User: An arginine sits at the very tip of my target, the DRBM domain of ribonuclease 3 from Streptococcus mutans serotype c. What suits an antibody Fv aimed at the surface around it?

The target: DYKTALQELLQVDGDVLIDYEVLKESGPAHAKCFEVAVSMNHEKLSSGTGKSKKLAEQEAAKNALEKLQR

The starting Fv: VH: QVQLQQSGPRLVRPSQTLSLTCAISGDSVTKGLVTWSWIRQSPSRGLEWLGRTAVRLTVLNDYAVSVKSRITVNPDTSRNQFTLQLNSVTPEDTALYYCARTKINLWLDDPRTDYWGQGTLVTVSS VL: QSALTQPASVSGSPGQSITISCTGTSSNIGRGKYVSWYQQHPDKAPKVLLYEVTKRASGVSSRFSGSKSGNTASLTISGLQAEDQADYHCSSLDIDRRTVFGGGTKLTVL

The two are predicted to dock like this:
């Protein structure tokens, strides 16, 4: 679970606020596409897209983890 | 306040290993969203980024292609420091060496190197 | 040579504005907001002036401003003062997220 992994990585040095917010919704009702950003202490880290908010959140977390591992 | 204090030999003979240490105060070598870098400066090449270390779930390192075969950068969490080892040095490695903290804005992928050590002039000669 | 090209030297008189250029490629400066500028006085470590192309670091005078067009970034210093005499270095990331620097520009205040 990418959201859990990101939270564990970012909280190594103490508590931080990790939140997800929808940046964009598009497409017709039966084919919605969501873009979601993940932030740490109100500083955006990465974004992701998906057919649901949950899927977009997982993609945002995955993308943040990939950036942190390079 | 964050401070980076360098130590290590200032004269190294050709073919030996250049080793420098950077002690961190006011911050932690494990701090998230930063990386810890070595940068050198010479009249012929200007500022040259050598590599970085970051402590995430594991230790993550990346090195400049020009030195990649000879360089190691390691964190030392117990002493709150990080080190540079550059093997097989030649006189072309003579330079002023800096350790530095690089803060990364992940959204914009924009690093800024906001704290620098005092610099160590390392001479490689016989 | 340096991944980013800067003029070797620039000069100006007190009160003037000067601009230092930093030219790279689409793989570094042209990729996005990956431009920082550092000021270095003699015998001192560099100090960050600007990051994200235009943002000033804490405590940096509004006389320092930055811009970018295509593969060229620019640092402009307005109201030039004697204390601005220093070396200036631009920096970016390459496609592999490794830091690259320009060759440096020596600013002389006449």
């Amino acid at each position: 679970d990418y959201k859990t992994a990101l939270q564990e990585l970012l909280q190594v040095d103490g508590d931080v606020l990790i939140d997800y917010e929808v940046l964009k919704e598009s497409g017709p009702a039966h084919a919605k596409c969501f873009e979601v950003a993940v932030s740490m202490n109100h500083e955006k880290l990465s974004s992701g897209t998906g057919k649901s908010k949950k899927l977009a959140e997982q993609e945002a977390a995955k993308n943040a983890l990939e950036k942190l591992q390079r | 306040q964050v401070q980076l204090q360098q130590s290590g030999p200032r004269l190294v003979r050709p073919s030996q290993t250049l080793s420098l240490t950077c002690a961190i105060s006011g911050d932690s070598v494990t701090k998230g969203l930063v990386t810890w870098s070595w940068i050198r400066q010479s009249p012929s090449r200007g500022l040259e980024w050598l590599g970085r270390t970051a402590v995430r779930l594991t230790v993550l390192n990346d090195y400049a292609v020009s030195v990649k075969s000879r360089i190691t950068v390691n964190p030392d969490t117990s002493r709150n420091q990080f080190t540079l080892q550059l093997n097989s040095v030649t006189p072309e490695d003579t330079a002023l060496y800096y350790c530095a903290r690089t803060k990364i804005n992940l959204w914009l992928d924009d690093p800024r190197t906001d704290y620098w050590g005092q610099g160590t002039l390392v001479t490689v000669s016989s | 040579q340096s991944a980013l090209t800067q003029p070797a030297s620039v000069s100006g008189s007190p009160g003037q504005s000067i601009t230092i250029s930093c030219t790279g490629t689409s793989s570094n400066i042209g990729r996005g907001k990956y431009v920082s500028w550092y000021q270095q006085h003699p015998d001192k470590a560099p100090k960050v002036l600007l990051y994200e192309v235009t943002k000033r670091a804490s405590g940096v005078s509004s006389r320092f401003s930055g811009s970018k067009s295509g593969n060229t970034a620019s640092l402009t210093i307005s109201g030039l003062q004697a204390e601005d005499q220093a070396d200036y270095h631009c920096s970016s990331l390459d496609i592999d997220r490794r830091t690259v620097f320009g060759g440096g520009t020596k600013l002389t205040v006449l």

Reply: Every structure and binding effect here is computed, not measured. HC and LC mark the antibody's heavy and light chains, each numbered sequentially; residues without a chain label are the target's.

Your arginine, R70, lies near LC R97. CDR-H1 meets the loop residue D13 and the strand residues M40 and L45, CDR-H2 rests on the helical L9 and Q69, and CDR-H3 spans strand and helix. Each candidate is compared with the reference, the best design so far.

User: What does HC G32A do?

Reply: This CDR-H1 glycine hydrogen-bonds to D13 through its backbone. The substitution is favored by the calculation and enters the reference. Alanine gives up that bond and packs against L10, so a small nonpolar contact with the helix seems the better trade.

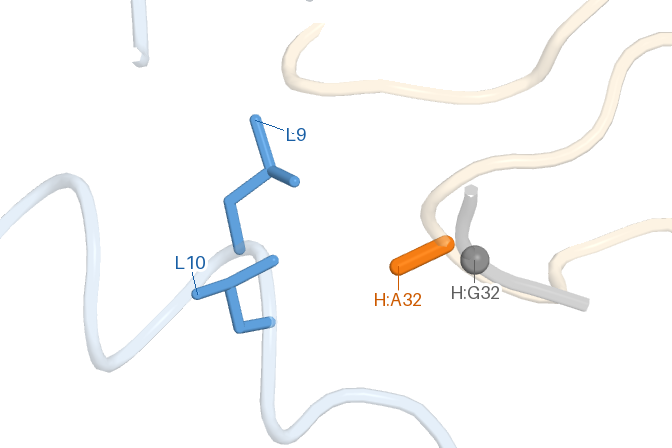
HC G32A beside L9 and L10, with the old residue gray, the new one orange and target residues blue. In every panel, a dashed line is a polar contact in that particular model; the discussion ignores those that don't recur across predictions.

User: And HC T30Q, in the same loop?

Reply: The threonine also hydrogen-bonds to D13. Predicted binding is about unchanged, so the reference stays. Glutamine lies against V12, while HC K31 loses its backbone bond to D13 and HC D27 comes near that like-charged residue. The new packing may just offset those costs.

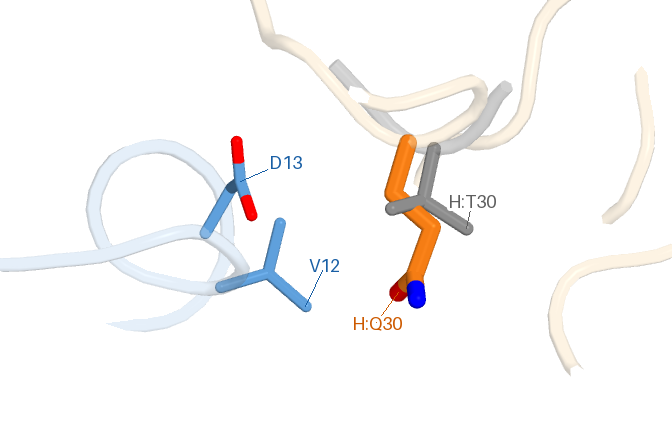
HC T30Q with target V12 and D13.

User: What about HC K31N/A32P together with LC R97E?

Reply: HC K31 bonds to D13 through its backbone, HC A32 touches L10, and LC R97, in CDR-L3, leans on R70 despite their shared charge. This candidate is strongly disfavored by the calculation. The glutamate forms a salt bridge with R70 and the proline still meets L10, but the asparagine only grazes D13. Disturbing CDR-H1 may outweigh the new charge pair, though the effects are not separated here.

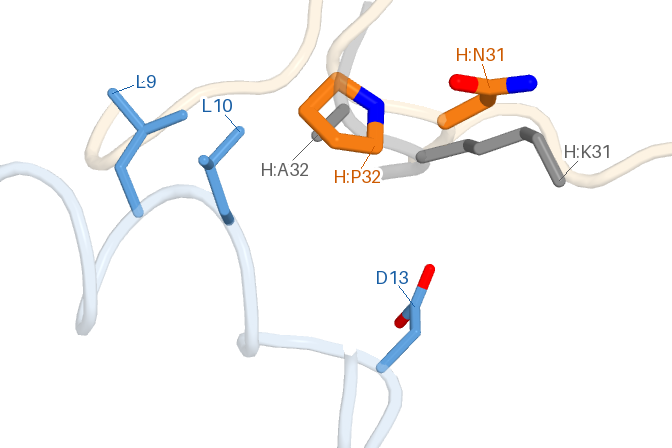
HC K31N/A32P near L9, L10 and D13.

User: How does HC S28T/D109G fare with LC R97K?

Reply: HC S28 in CDR-H1 brushes D13, while R70 has a salt bridge with HC D109 in CDR-H3 and rests against LC R97. The combination is predicted to diminish binding. Threonine gains packing and a hydrogen bond at D13, but glycine makes no lasting contact and lysine scarcely reaches R70. HC W107 also slips off A37. The missing salt bridge is one plausible cause.

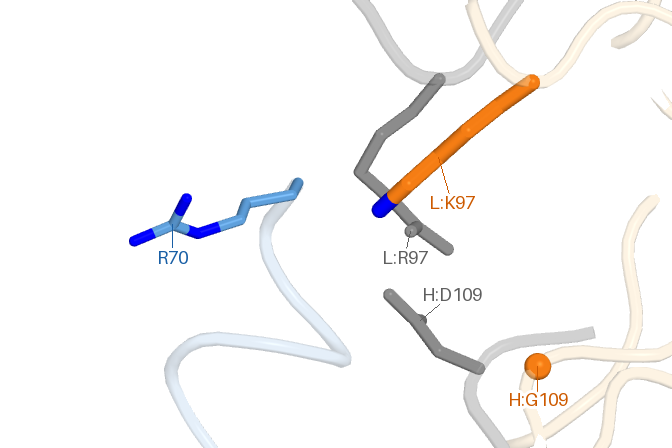
HC D109G and LC R97K around R70.

User: Suppose HC L60W enlarges the CDR-H2 leucine that rests on Q69?

Reply: The calculation disfavors it. Tryptophan lies against R70 instead, which suggests that the large ring fits the end of this helix less well than leucine.

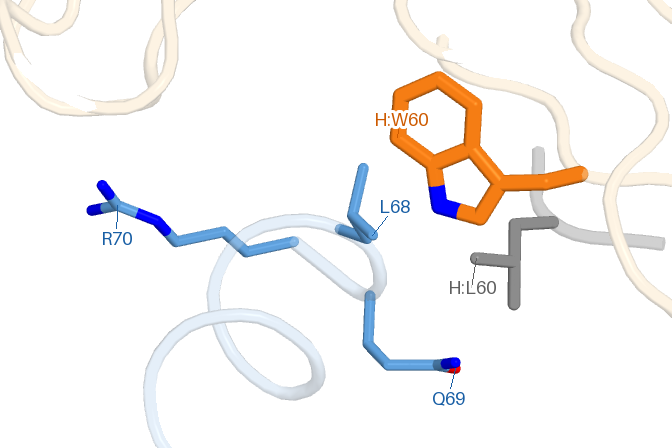
HC L60W beside L68, Q69 and R70.

User: What happens with the charge reversal HC R56E?

Reply: This CDR-H2 arginine packs against L9 and L68 and hydrogen-bonds to the L68 backbone. Glutamate is predicted to diminish binding sharply, and no reliable arrangement of the complex emerges. It is shorter and cannot donate a hydrogen bond to a backbone carbonyl, so it probably fails to bridge the two helices.

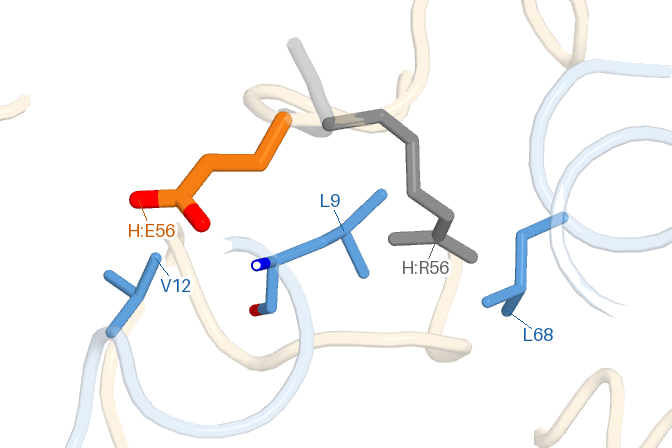
HC R56E overlaid on the reference pose, with L9, V12 and L68.

User: What does HC K31N do by itself?

Reply: The lysine's contact is its backbone bond to D13. Alone, the substitution is disfavored by the calculation, though less heavily than the earlier combination containing it. Asparagine keeps that bond, so the contacts do not explain the result. Lysine's positive charge may help near the acidic D13.

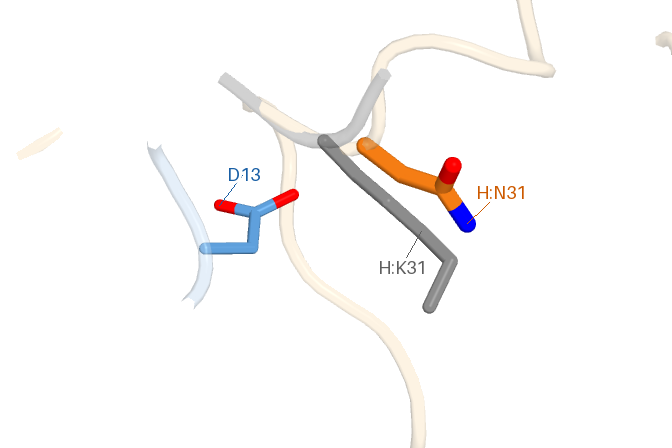
HC K31N next to D13.

User: And HC W107N, in CDR-H3?

Reply: The tryptophan covers A37, K44, L45, S46 and S47, and its backbone pairs with that of L45. The calculation strongly disfavors asparagine and cannot place the antibody with confidence. A small polar side chain presumably cannot replace a broad ring lying across these strands.

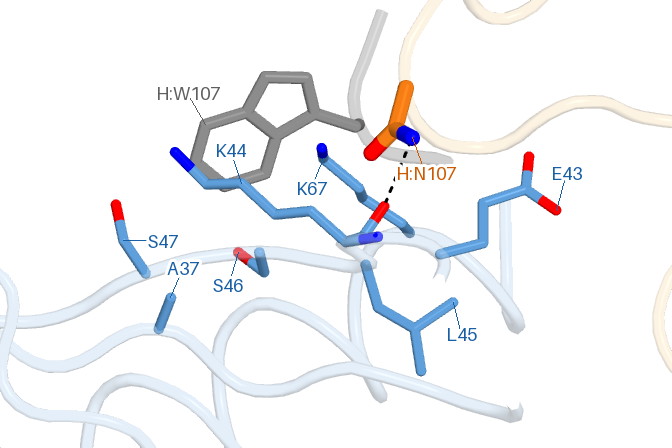
HC W107N with A37, E43 through S47, and K67.

User: What if HC D109L replaces the aspartate that pairs with R70?

Reply: That is predicted to diminish binding. Leucine packs against K67, but the salt bridge is gone. Together with the candidate carrying glycine here, this suggests that the negative charge is worth more than nonpolar contact.

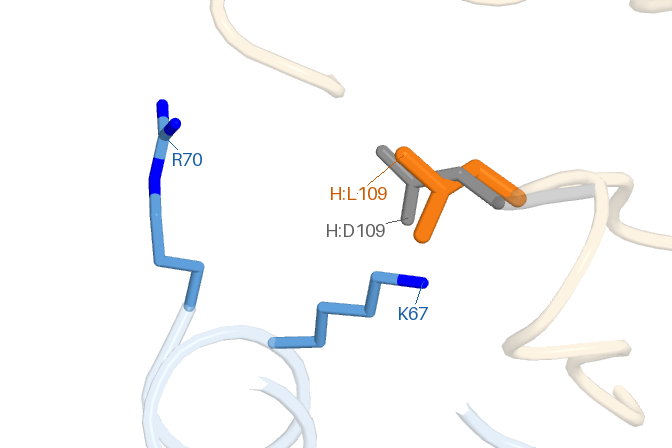
HC D109L near K67 and R70.

User: How about HC L57M, where CDR-H2 lies against L9?

Reply: The calculation is essentially indifferent, and the reference keeps leucine. Methionine only skims L9 and Q69. The position appears to tolerate a flexible nonpolar chain without gaining anything from it.

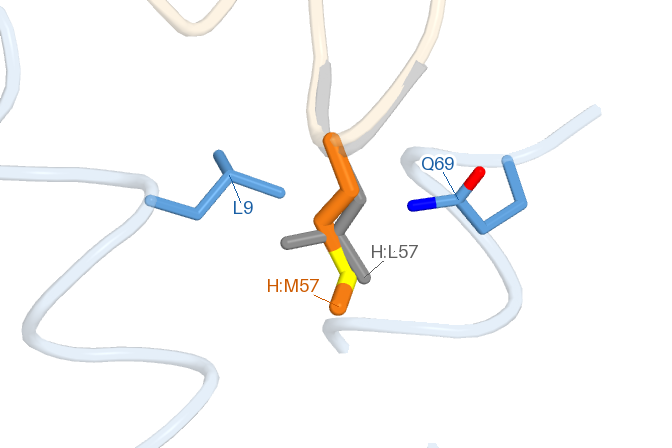
HC L57M with L9 and Q69.

User: What comes of HC L60I/N105F/L106S?

Reply: HC L60 rests on Q69. In CDR-H3, HC N105 grazes K44, while HC L106 nestles among L45, K67 and L68 and bonds to K67 through its backbone. The candidate is predicted to diminish binding greatly, leaving no trustworthy pose to inspect. Losing the leucine between strand and helix is a likely cause, but the other substitutions may contribute.

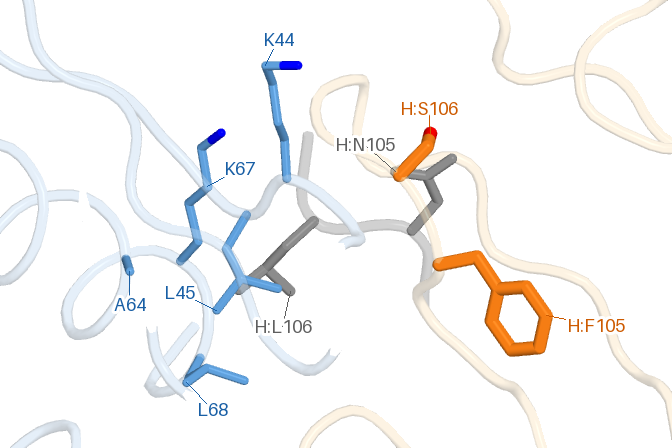
HC N105F/L106S overlaid on the reference pose, with K44, L45, A64, K67 and L68.

User: And HC S28G, removing the side chain that brushes D13?

Reply: Predicted binding holds about level, and serine stays. Glycine has no persistent contact with the target, so that light touch apparently contributes little.

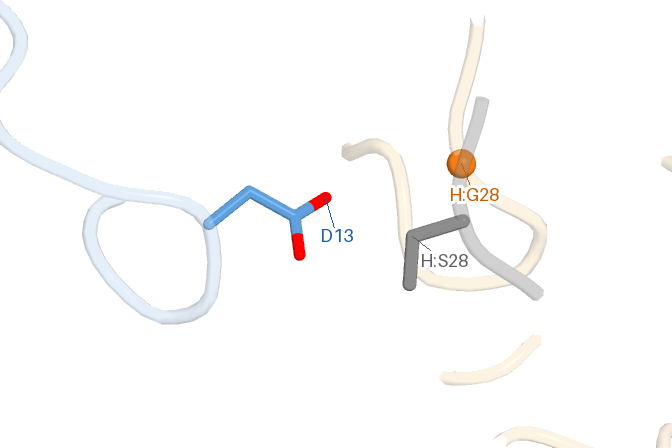
HC S28G near D13.

User: What about HC A32L/L33I with LC R97P?

Reply: HC A32 meets L10, HC L33 sits on M40 and L45, and LC R97 touches R70. The calculation heavily disfavors this set. The new leucine reaches both L9 and L10, but isoleucine retains only M40. Proline leaves R70, which pairs with LC D96 instead. HC K31 loses its bond to D13 and HC R56 comes off L9, so the reshaped CDR-H1 may be displacing its neighbors. No single substitution can be blamed.

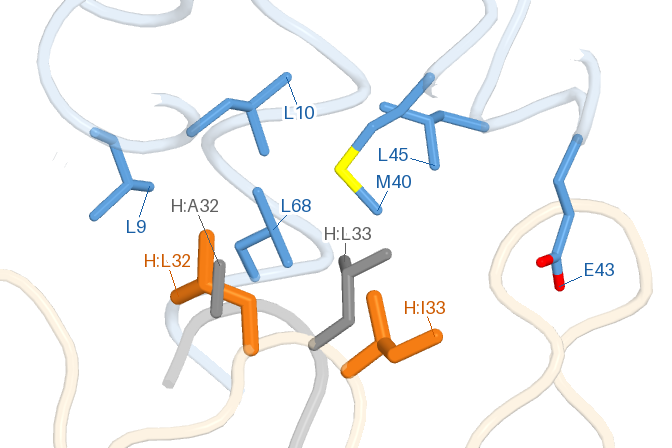
HC A32L/L33I among L9, L10, M40 and L45.

User: How does HC T30N/A32Y/L57A compare?

Reply: In the reference, these positions bond to D13, touch L10 and touch L9, respectively. The candidate is disfavored by the calculation. Tyrosine still meets L10 and alanine L9, but asparagine loses hold of the target, and the HC K31 backbone bond disappears. A looser grip on D13 may be part of the cost.

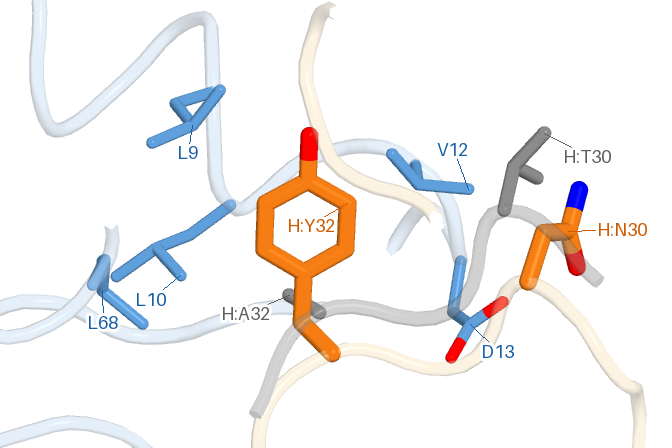
HC T30N/A32Y with L9, L10, V12 and D13.

User: What does HC D110T do?

Reply: This CDR-H3 aspartate has no stable contact with the target. The substitution is predicted to boost binding greatly, and it joins HC G32A in the reference. Threonine makes no stable contact either, so the contacts offer no explanation. It might settle the loop's shape or remove an unhelpful charge, but both ideas are conjecture.

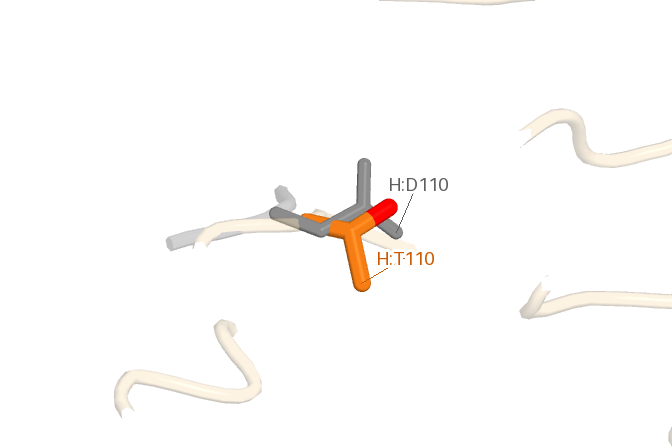
HC D110T, with no target residue close enough to show.

User: And HC L57F/T102E/I104L?

Reply: HC L57 lies against L9, while HC T102 and HC I104, in CDR-H3, have no regular partner on the target. The calculation favors this candidate, which becomes the reference. Phenylalanine spans A5, L9 and Q69, glutamate stays off the target, and the new leucine just grazes E43. HC L106 gains A64, while HC R52 loses its hydrogen bond to the R70 backbone. An aromatic ring reaching both helices is a plausible reason, though its share is not isolated.

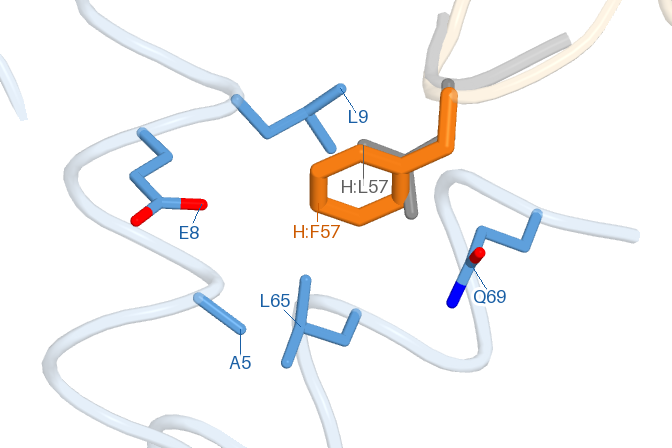
HC L57F with A5, E8, L9, L65 and Q69.

User: What if HC S28R puts a positive charge near D13?

Reply: In the current reference, the serine hydrogen-bonds to D13. Arginine makes no appreciable difference to predicted binding and is not kept. It packs against D13 without forming a salt bridge, perhaps exchanging one modest contact for another.

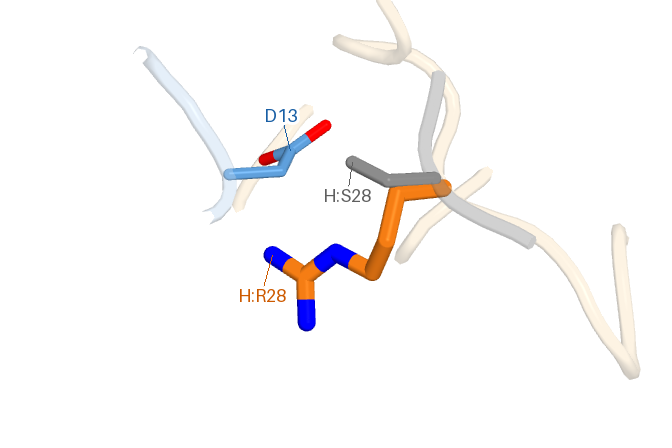
HC S28R beside D13.

User: What about LC R97G, removing the arginine that leans on R70?

Reply: The calculation shows no real preference, so the reference stands. Glycine loses touch with the target, and HC L33 picks up L68. Relief from charge repulsion may balance the lost packing.

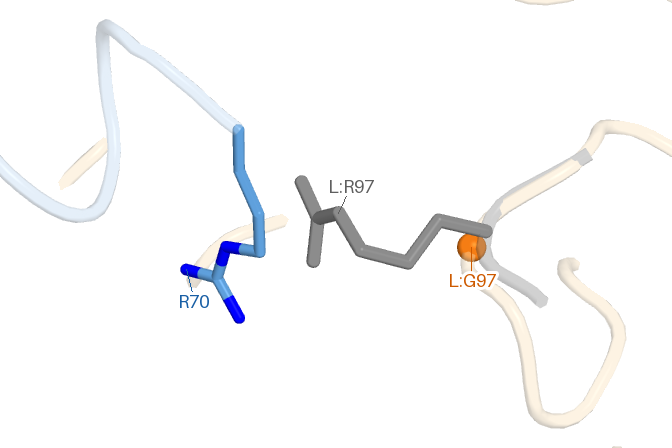
LC R97G near R70.

User: Which design ranks highest overall, and what does this target want?

Reply: It is HC G32A/L57F/T102E/I104L/D110T, which the calculation strongly favors over the start and models with a confident interface.

Its sequences: VH: QVQLQQSGPRLVRPSQTLSLTCAISGDSVTKALVTWSWIRQSPSRGLEWLGRTAVRFTVLNDYAVSVKSRITVNPDTSRNQFTLQLNSVTPEDTALYYCAREKLNLWLDTPRTDYWGQGTLVTVSS VL: QSALTQPASVSGSPGQSITISCTGTSSNIGRGKYVSWYQQHPDKAPKVLLYEVTKRASGVSSRFSGSKSGNTASLTISGLQAEDQADYHCSSLDIDRRTVFGGGTKLTVL

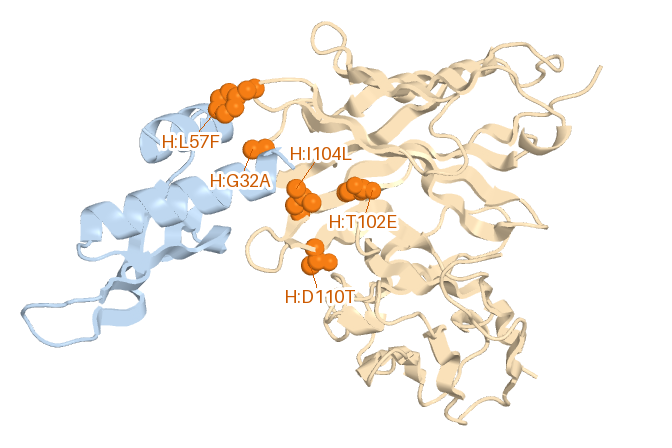
The whole final complex, with the target pale blue, the antibody pale orange and side chains that differ from the start as orange spheres.

The predictions favor a largely nonpolar center with polar anchors around it. The clearest requirements are a broad aromatic ring at HC 107 across the strands, arginine at HC 56 against L9 and L68, and an acidic side chain at HC 109 for R70. Leucine is preferred to tryptophan at HC 60. Leucines at HC 33 and HC 106 and phenylalanine at HC 57 also appear well suited, although that evidence comes from combined substitutions.

Near L10 and D13, the calculation favors alanine over glycine at HC 32 and lysine over asparagine at HC 31. Away from direct contact, it much prefers threonine to aspartate at HC 110. HC 28, HC 30 and LC 97 tolerate the single substitutions tried there.

The predictions argue against a small polar residue at HC 107, a negative charge at HC 56, giving up the HC 109 salt bridge, and combinations that pull CDR-H1 away from D13.